Researcher: The target is an immunity protein Imm33 domain-containing protein from Bacteroidota.

Target sequence: MASFFSDKKSSTSPQKAFKESNDTAVFTTKFVLDDKKEITYVTHESDDGAWQFFSDDEFMDFEKVAKVVGLGEIIERDRTVLELADMPIGHYAYRKNISDKWTVQRQEE

Starting minibinder sequence: MSVREVEEAAEEVIRLAEAKGFFEGLEEEVEKAARPLSKKYGVDEDTVAYYLFVAISFLRGPNSQEFPMYSELAEKRRKQ

Predicted complex (target, then binder):
């Protein structure tokens, strides 16, 4: 019997890839990296092109929880972010949990 | 922009700023470190400075007396 469980859960269609390299600096939080919280909020910032990957955890001081990491580490943690690889600058995406679909919206002016 | 280069620059900024009395030297050293990265990667200098402040705040630790200033400086460079 062929092993299909090595495939991505959602489909066998071609995977999107970020234009940025795996060594590209992006933002996330210790909740995502250290506590292994699900990534539920992703931004592609309009003014600087930065990528940010957040859980739904609350925090008072971003710099207490913020981390700069390579994009490749994010993808290794959660491959479903690849679905957003072609998300344009000035957009963000959110979902309730890792099993939910991403909703993509343009950032307000 | 390479995450390794950002981290290396942040570590050097910390070393240089400590030599000047950290608060008085920090912003100046971040701005100096941001210029070559900005030129190399074509990223706005204020954006590079934001990356550096975030990296520095992690390296210095959230319990330092300087932490409220790091947060404020980083936030000033973050877009609205």
């Amino acid at each position: 019997m062929a092993s299909f469980f090595s495939d991505k859960k959602s489909s066998t269609s071609p995977q999107k890839a970020f234009k940025e390299s795996n060594d590209t600096a992006v933002f996330t939080t210790k909740f995502v990296l250290d506590d292994k919280k699900e990534i539920t909020y992703v931004t592609h910032e309009s003014d600087d092109g930065a990528w940010q990957f957040f859980s739904d955890d609350e925090f008072m001081d971003f710099e207490k929880v913020a981390k700069v990491v390579g994009l490749g580490e994010i993808i290794e943690r959660d491959r479903t972010v690849l679905e957003l690889a072609d998300m344009p600058i000035g957009h963000y995406a959110y979902r309730k949990n890792i099993s939910d679909k991403w909703t993509v919206q343009r950032q307000e002016e | 922009m390479s995450v390794r280069e950002v981290e290396e620059a942040a570590e050097e900024v910390i070393r240089l700023a400590e030599a000047k009395g950290f608060f008085e030297g920090l912003e100046e050293e971040v701005e100096k470190a941001a210029r070559p990265l900005s030129k190399k990667y074509g990223v706005d200098e204020d954006t590079v400075a934001y990356y550096l402040f975030v990296a520095i705040s992690f390296l210095r630790g959230p319990n330092s007396q300087e932490f409220p200033m790091y947060s404020e400086l980083a936030e000033k460079r973050r877009k609205q």

All structures and binding effects discussed here are computed, not measured.

Is S2T+R4P predicted to bind better than the starting design, our first reference?

Modeller: No, it is predicted to be far worse. In the reference, binder S2 hydrogen-bonds to target D23, which binder R4 just grazes. The variant has no reliable modelled placement. Proline may disturb the start of helix 1, but its effect cannot be separated from that of S2T.

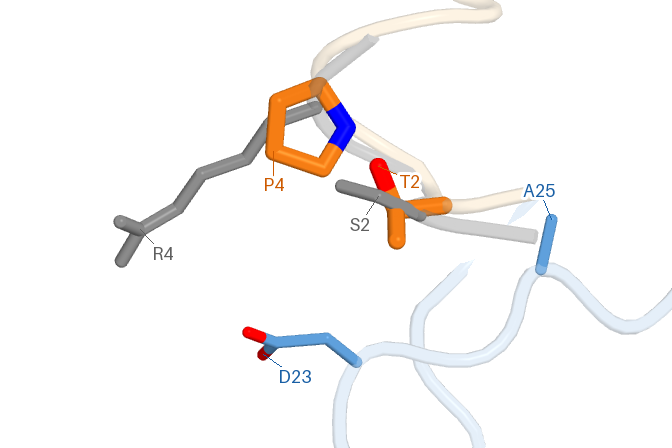
S2T+R4P is shown near target D23 and A25, with old side chains gray, new ones orange and target residues blue. Throughout, dashed lines are the polar contacts of just the one model drawn; a bond that most other predictions lack is treated as absent in the text.

Researcher: Can I order V3F+V54R+K79Y without worrying about losing binding?

Modeller: No, predicted binding drops sharply. Binder V3 lies against target D23, A25, V69 and G70, binder V54 in helix 3 against target F27, A66 and V68, and binder K79 against target D47. The new complex is too uncertain to interpret, though a long, charged arginine plausibly suits the nonpolar patch under V54 poorly.

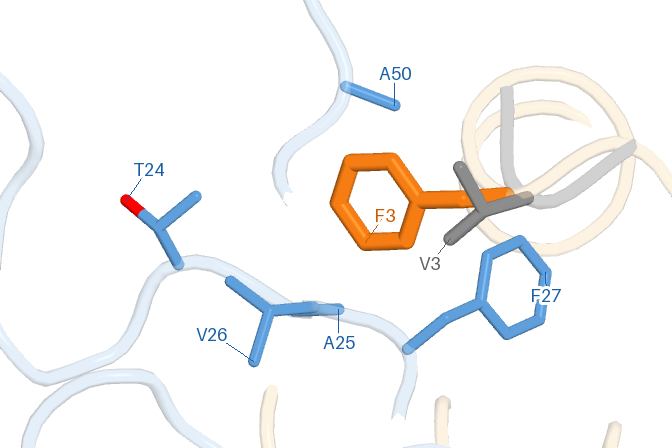
V3F is shown with target T24, A25, V26, F27 and A50, the old binder overlaid on the new pose.

Researcher: Tell me whether Y50F+S71K binds better or worse than the reference.

Modeller: Far better, by prediction, so it becomes the reference. In helix 3, F50 keeps the tyrosine's contact with target F27 and adds target F62, suggesting that a ring without a hydroxyl suits this aromatic patch. In helix 5, K71 rests against target E63, as serine does. The binder also shifts: its Y70 hydrogen-bonds to the backbone of target E63, its R77 reaches target F27, and its F67 leaves target K64. Neither replacement can take sole credit.

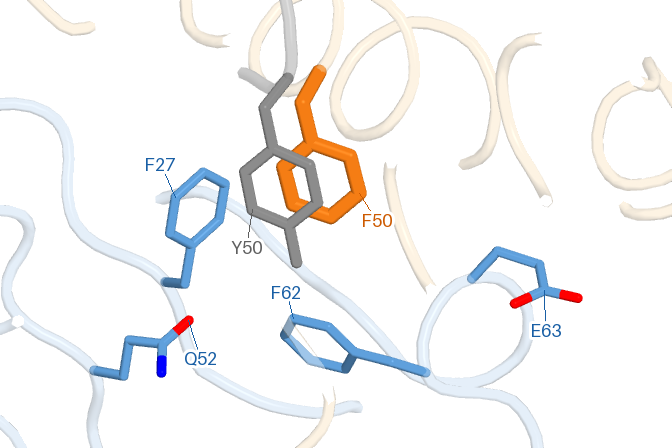
Y50F is shown with target F27, Q52, F62 and E63.

Researcher: True or false: F50N+A55V would outperform the reference.

Modeller: False, it is expected to underperform badly, and no dependable bound structure emerges. Small, polar asparagine removes the ring that meets target F27 and F62, a likely cost. Binder A55 only brushes target V68, and a branched valine there could also strain helix 3.

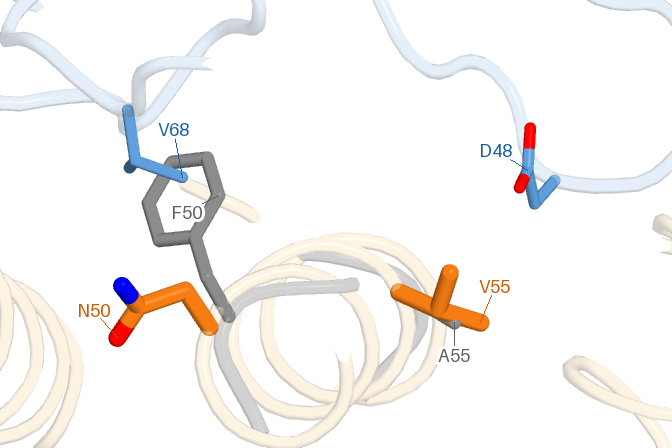
F50N+A55V is shown with target D48 and V68, the old binder overlaid on the new pose.

Researcher: Is R4W+K71N+R78A predicted to be the better binder here?

Modeller: No, it is predicted to be much worse. In this reference, binder R4 forms a salt bridge with target D23, binder K71 lies against target E63, and binder R78 skims target M60. Removing these positive charges may hurt on a surface bearing several acidic residues, but the variant cannot be placed well enough to tell.

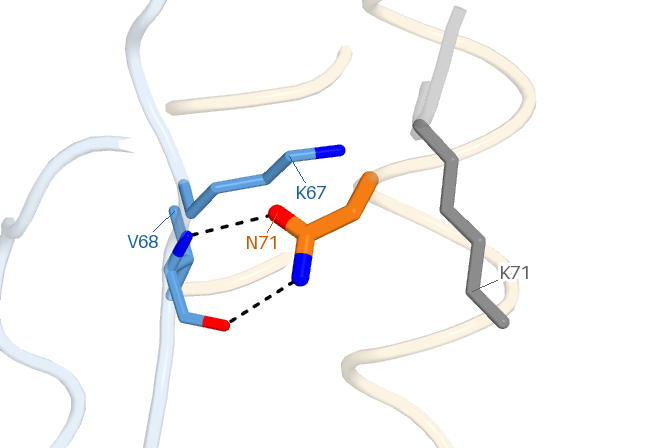
K71N is shown with target K67 and V68, the old binder overlaid on the new pose.

Researcher: Can I order Y70L+R77K and expect to keep binding?

Modeller: No, binding is predicted to drop. Binder Y70 hydrogen-bonds to the backbone of target E63, while binder R77 lies along target F27, Q52 and F62 and pairs with target D48. The binder shifts, and neither new side chain holds a steady contact. Lysine keeps the charge, so arginine's reach and flat end group may matter, as may the lost tyrosine.

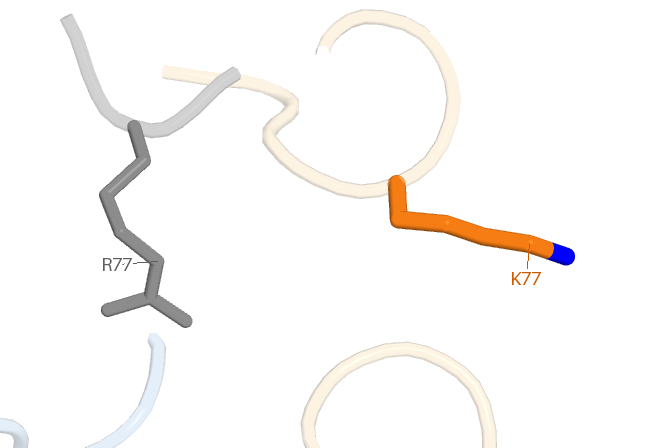
R77K is shown with the old binder overlaid on the new pose and no target residue close enough to draw.

Researcher: Does P36E+F58D leave binding better or worse than the reference?

Modeller: Better in the prediction, and both replacements carry forward. In helix 3, F58 merely leans on target K67, whereas D58 forms a salt bridge with it. Binder Y51 also gains a hydrogen bond to the backbone of target A25, and binder R77 one to target Q52. Charge pairing is the likeliest explanation, although P36E, off the interface in helix 2, could contribute indirectly.

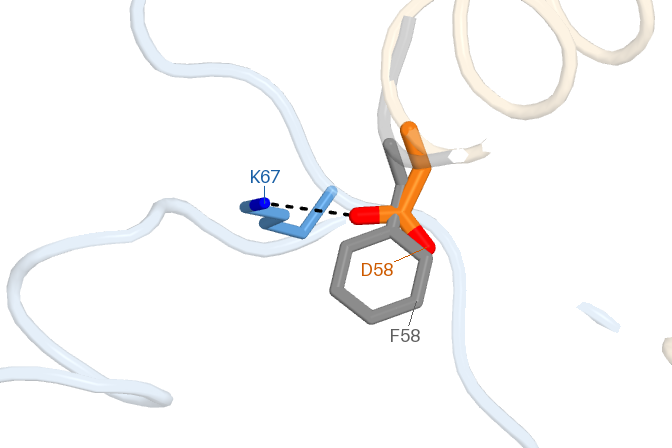
F58D is shown with target K67.

Researcher: True or false: V54T+Y70F would bind more strongly than the reference.

Modeller: False, the two are predicted to tie, so the reference stays. Binder T54, shaped like valine, keeps target A66, K67 and V68 but loses F27. Binder F70 still lies against target E63 without the hydrogen bond, which suggests that the tyrosine hydroxyl is dispensable.

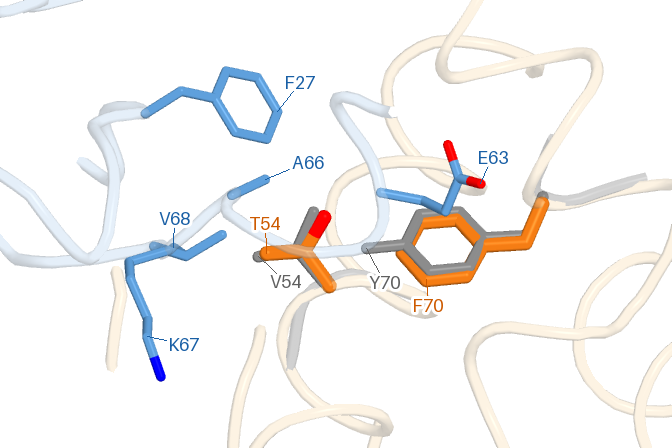
V54T+Y70F is shown with target F27, E63, A66, K67 and V68.

Researcher: Is F23D+Y51K+V54A predicted to be the better binder?

Modeller: No, it is predicted to be far worse. Binder K51 retains the tyrosine's contacts with target A25, F27 and V68, but binder A54 scarcely reaches target A66 and V68. Binder D44 also comes near the like charge of target D48. Position 23, in binder helix 2, has no steady target contact either way, though aspartate there might destabilize the fold. The blame cannot be divided.

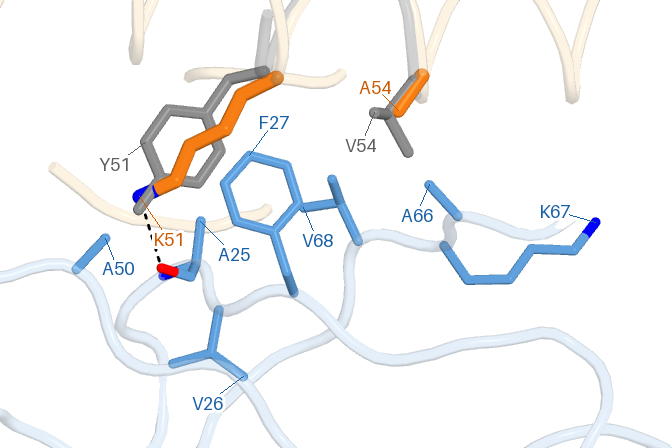
Y51K+V54A is shown with target A25, V26, F27, A50, A66, K67 and V68.

Researcher: Can I order P62N+A74L without risking binding?

Modeller: No, binding is expected to fall. Binder A74, in helix 5, sits against target F62 and E63, and leucine loses both contacts, perhaps because it is too large to fit. Hydrogen bonds from binder T47 and Y51 also disappear, though others form. Position 62, in binder helix 4, makes no lasting contact before or after.

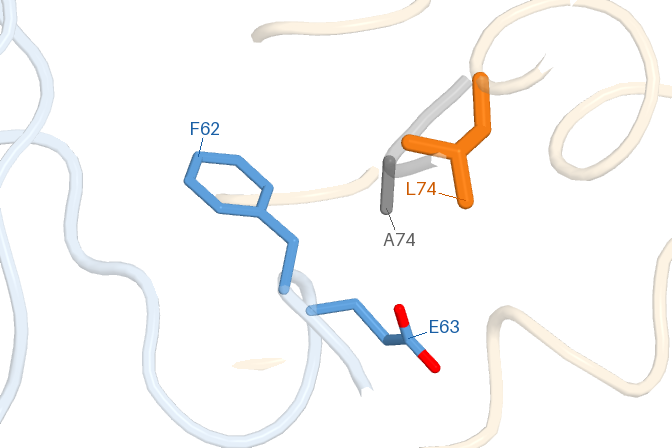
A74L is shown with target F62 and E63.

Researcher: Tell me whether F50W+A55F binds better or worse than the reference.

Modeller: Far worse, as modelled. Binder W50 keeps target F27 and F62 and adds E63, while binder F55 presses on target V68, which alanine only brushes. Yet binder T47 loses its hydrogen bond to target D48, and binder Y51 its bond to target A25. The larger rings may pry helix 3 out of register, despite their added contacts.

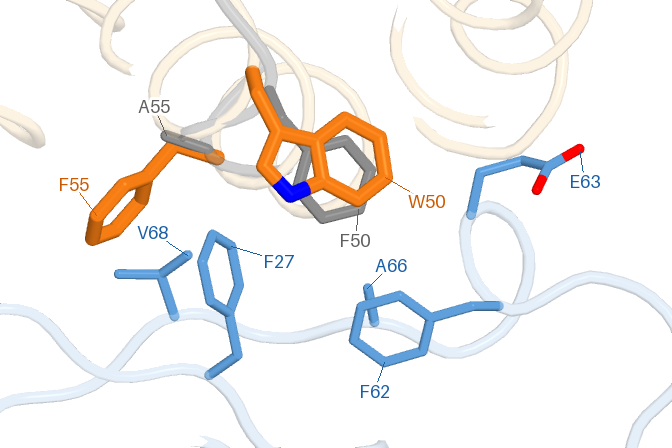
F50W+A55F is shown with target F27, F62, E63, A66 and V68.

Researcher: True or false: E7Y+Y51M+S64V would outperform the reference.

Modeller: True, it is predicted to outperform it, and becomes the new reference. Flexible, nonpolar M51 stays against target A25 and F27 but gives up target V68 and the backbone hydrogen bond. Binder Y7 just reaches target V68, where glutamate has no steady contact, and binder position 64 stays off the interface. Binder T47 gains target F27 as binder V54 loses it. These contacts do not clearly explain the gain.

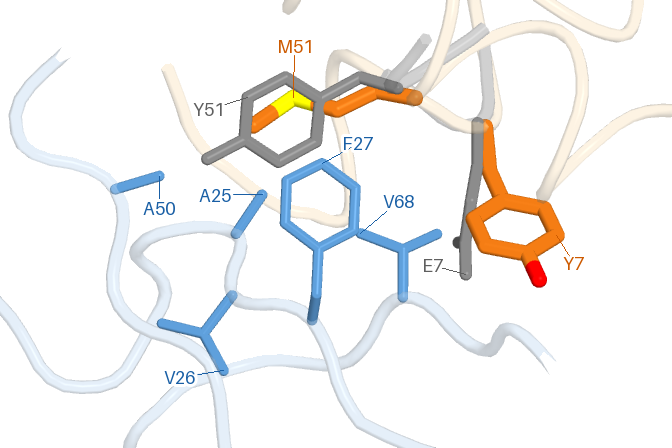
Y51M+E7Y is shown with target A25, V26, F27, A50 and V68.

Researcher: Is Y7R+V54T predicted to be the better binder here?

Modeller: No, it is predicted to be comparable, and is not kept. Binder R7 trades tyrosine's glancing contact for a hydrogen bond to the backbone of target V68 and a salt bridge with target E73. Binder T54 matches valine's contacts with target A66, K67 and V68. The new polar bonds may only repay the cost of shedding water.

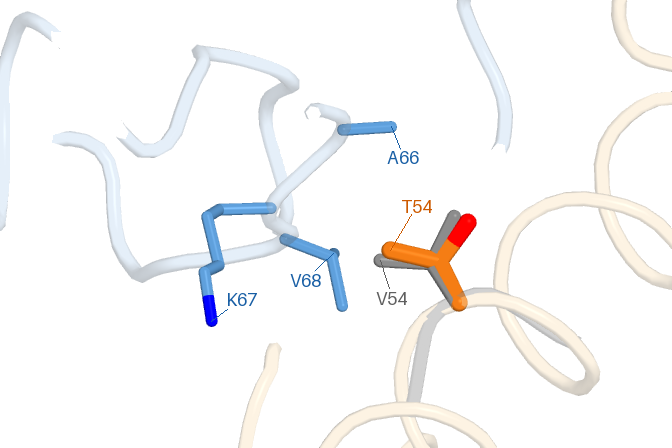
V54T is shown with target A66, K67 and V68.

Researcher: Can I order V54A+Y70L without worrying about weaker binding?

Modeller: No, predicted binding declines. Binder A54 loses most of valine's contact with target A66, K67 and V68. Binder L70 still touches target E63, without the hydrogen bond. Since threonine and phenylalanine are tolerated at these respective positions, I infer that bulk at 54, a ring at 70, or both are useful.

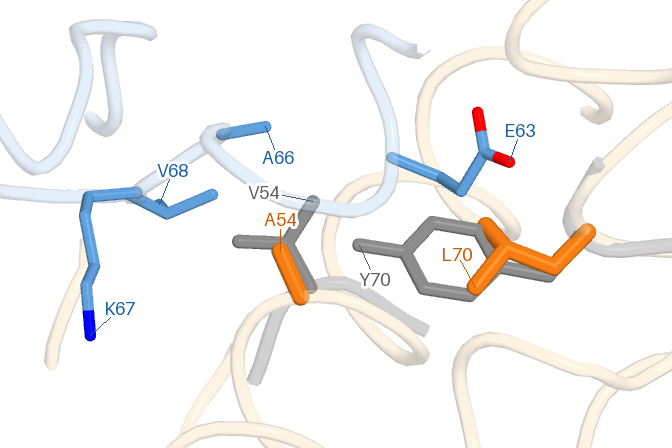
V54A+Y70L is shown with target E63, A66, K67 and V68.

Researcher: Does V54I+K79S leave binding better or worse?

Modeller: Neither; computed binding is about equal, and the reference stands. Binder I54 keeps valine's partners and adds target F27. In the binder's tail, K79 lies against target Y41, F54 and F59 and hydrogen-bonds to the backbone of target S55, all of which serine loses. Binder R78 settles against target F59 and F62, possibly compensating.

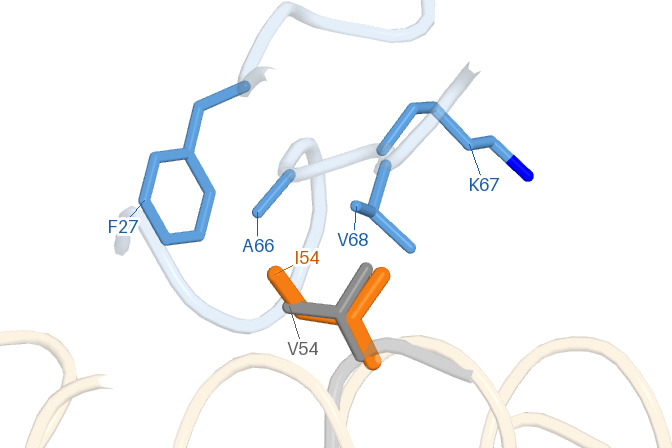
V54I is shown with target F27, A66, K67 and V68.

Researcher: True or false: K71M+K79Q would beat the reference.

Modeller: False, a tie is predicted, leaving the reference unchanged. Binder M71 touches target E63 as lysine does, so a positive charge seems unnecessary there. Binder Q79 loses lysine's contacts, while binder R78 meets target F59 and binder Q80 hydrogen-bonds to target E45. The tail appears to have several comparable ways to settle.

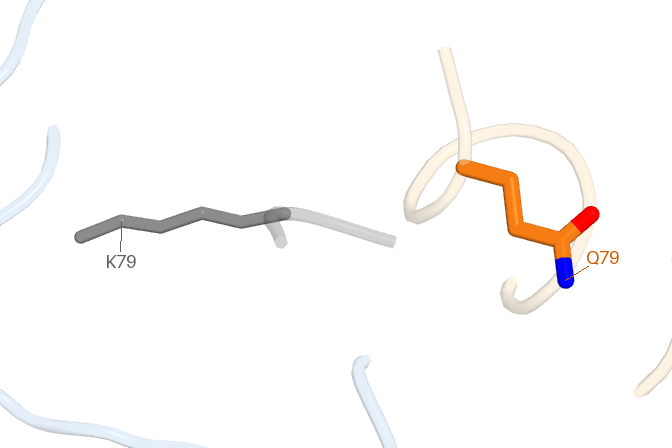
K79Q is shown with the old binder overlaid on the new pose and no target residue close enough to draw.

Researcher: Is V3H+R78W+K79V predicted to be the better binder?

Modeller: No, it is predicted to bind about equally, and is not carried forward. Binder H3 preserves valine's backbone hydrogen bond with target D23 and its contacts with target A25, V69 and G70. Binder W78 rests on target F59 and F62, which arginine only skims, perhaps offsetting the contacts lost with K79V.

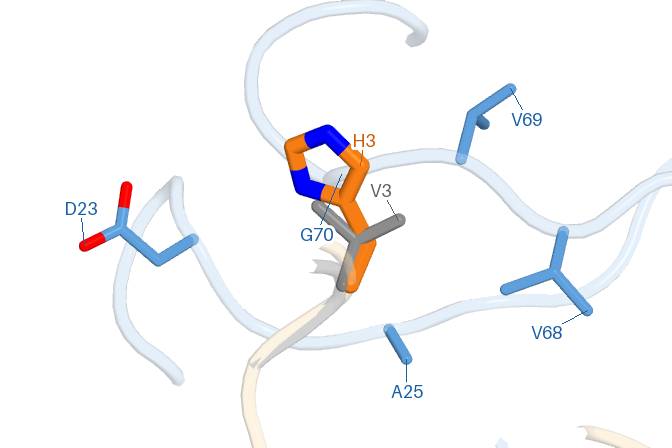
V3H is shown with target D23, A25, V68, V69 and G70.

Researcher: Which design ranks best overall?

Modeller: The last reference, carrying E7Y+P36E+Y50F+Y51M+F58D+S64V+S71K. It is predicted to bind far better than the start, with a confidently modelled interface.

Its sequence is: MSVREVYEAAEEVIRLAEAKGFFEGLEEEVEKAARELSKKYGVDEDTVAFMLFVAISDLRGPNVQEFPMYKELAEKRRKQ

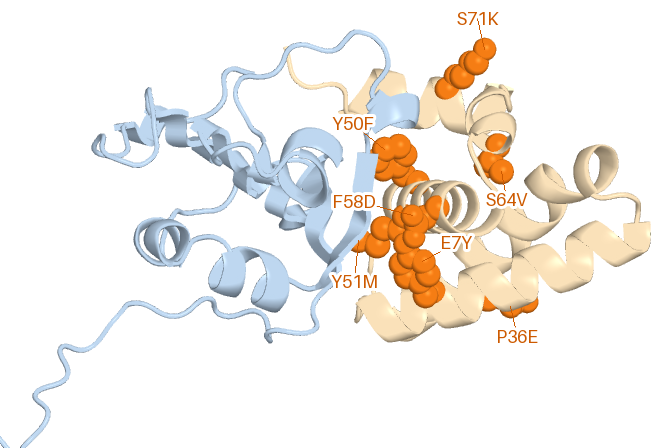
The whole final complex is shown with the target pale blue, the binder pale orange and side chains that differ from the start as orange spheres.

Researcher: What does this target want from a binder?

Modeller: The predictions favor a closely fitted, largely nonpolar face on binder helix 3. That means phenylalanine at 50 against target F27 and F62, methionine at 51 against target A25 and F27, and valine, threonine or isoleucine at 54 against target A66, K67 and V68. Beside them, aspartate at 58 pairs with target K67.

On binder helix 5, they favor an aromatic ring at 70 against target E63, small alanine at 74 against target F62, and arginine at 77 reaching target D48 and Q52. The binder's N-terminus pairs its backbone with target D23 and A25, while the tail at 78 and 79 is more forgiving.

Because the replacements come in groups, each preference is an inference. With that caution, the predictions argue against proline or tryptophan at binder position 4, asparagine or tryptophan at 50, alanine or arginine at 54, extra bulk at 55 or 74, leucine at 70 and lysine at 77.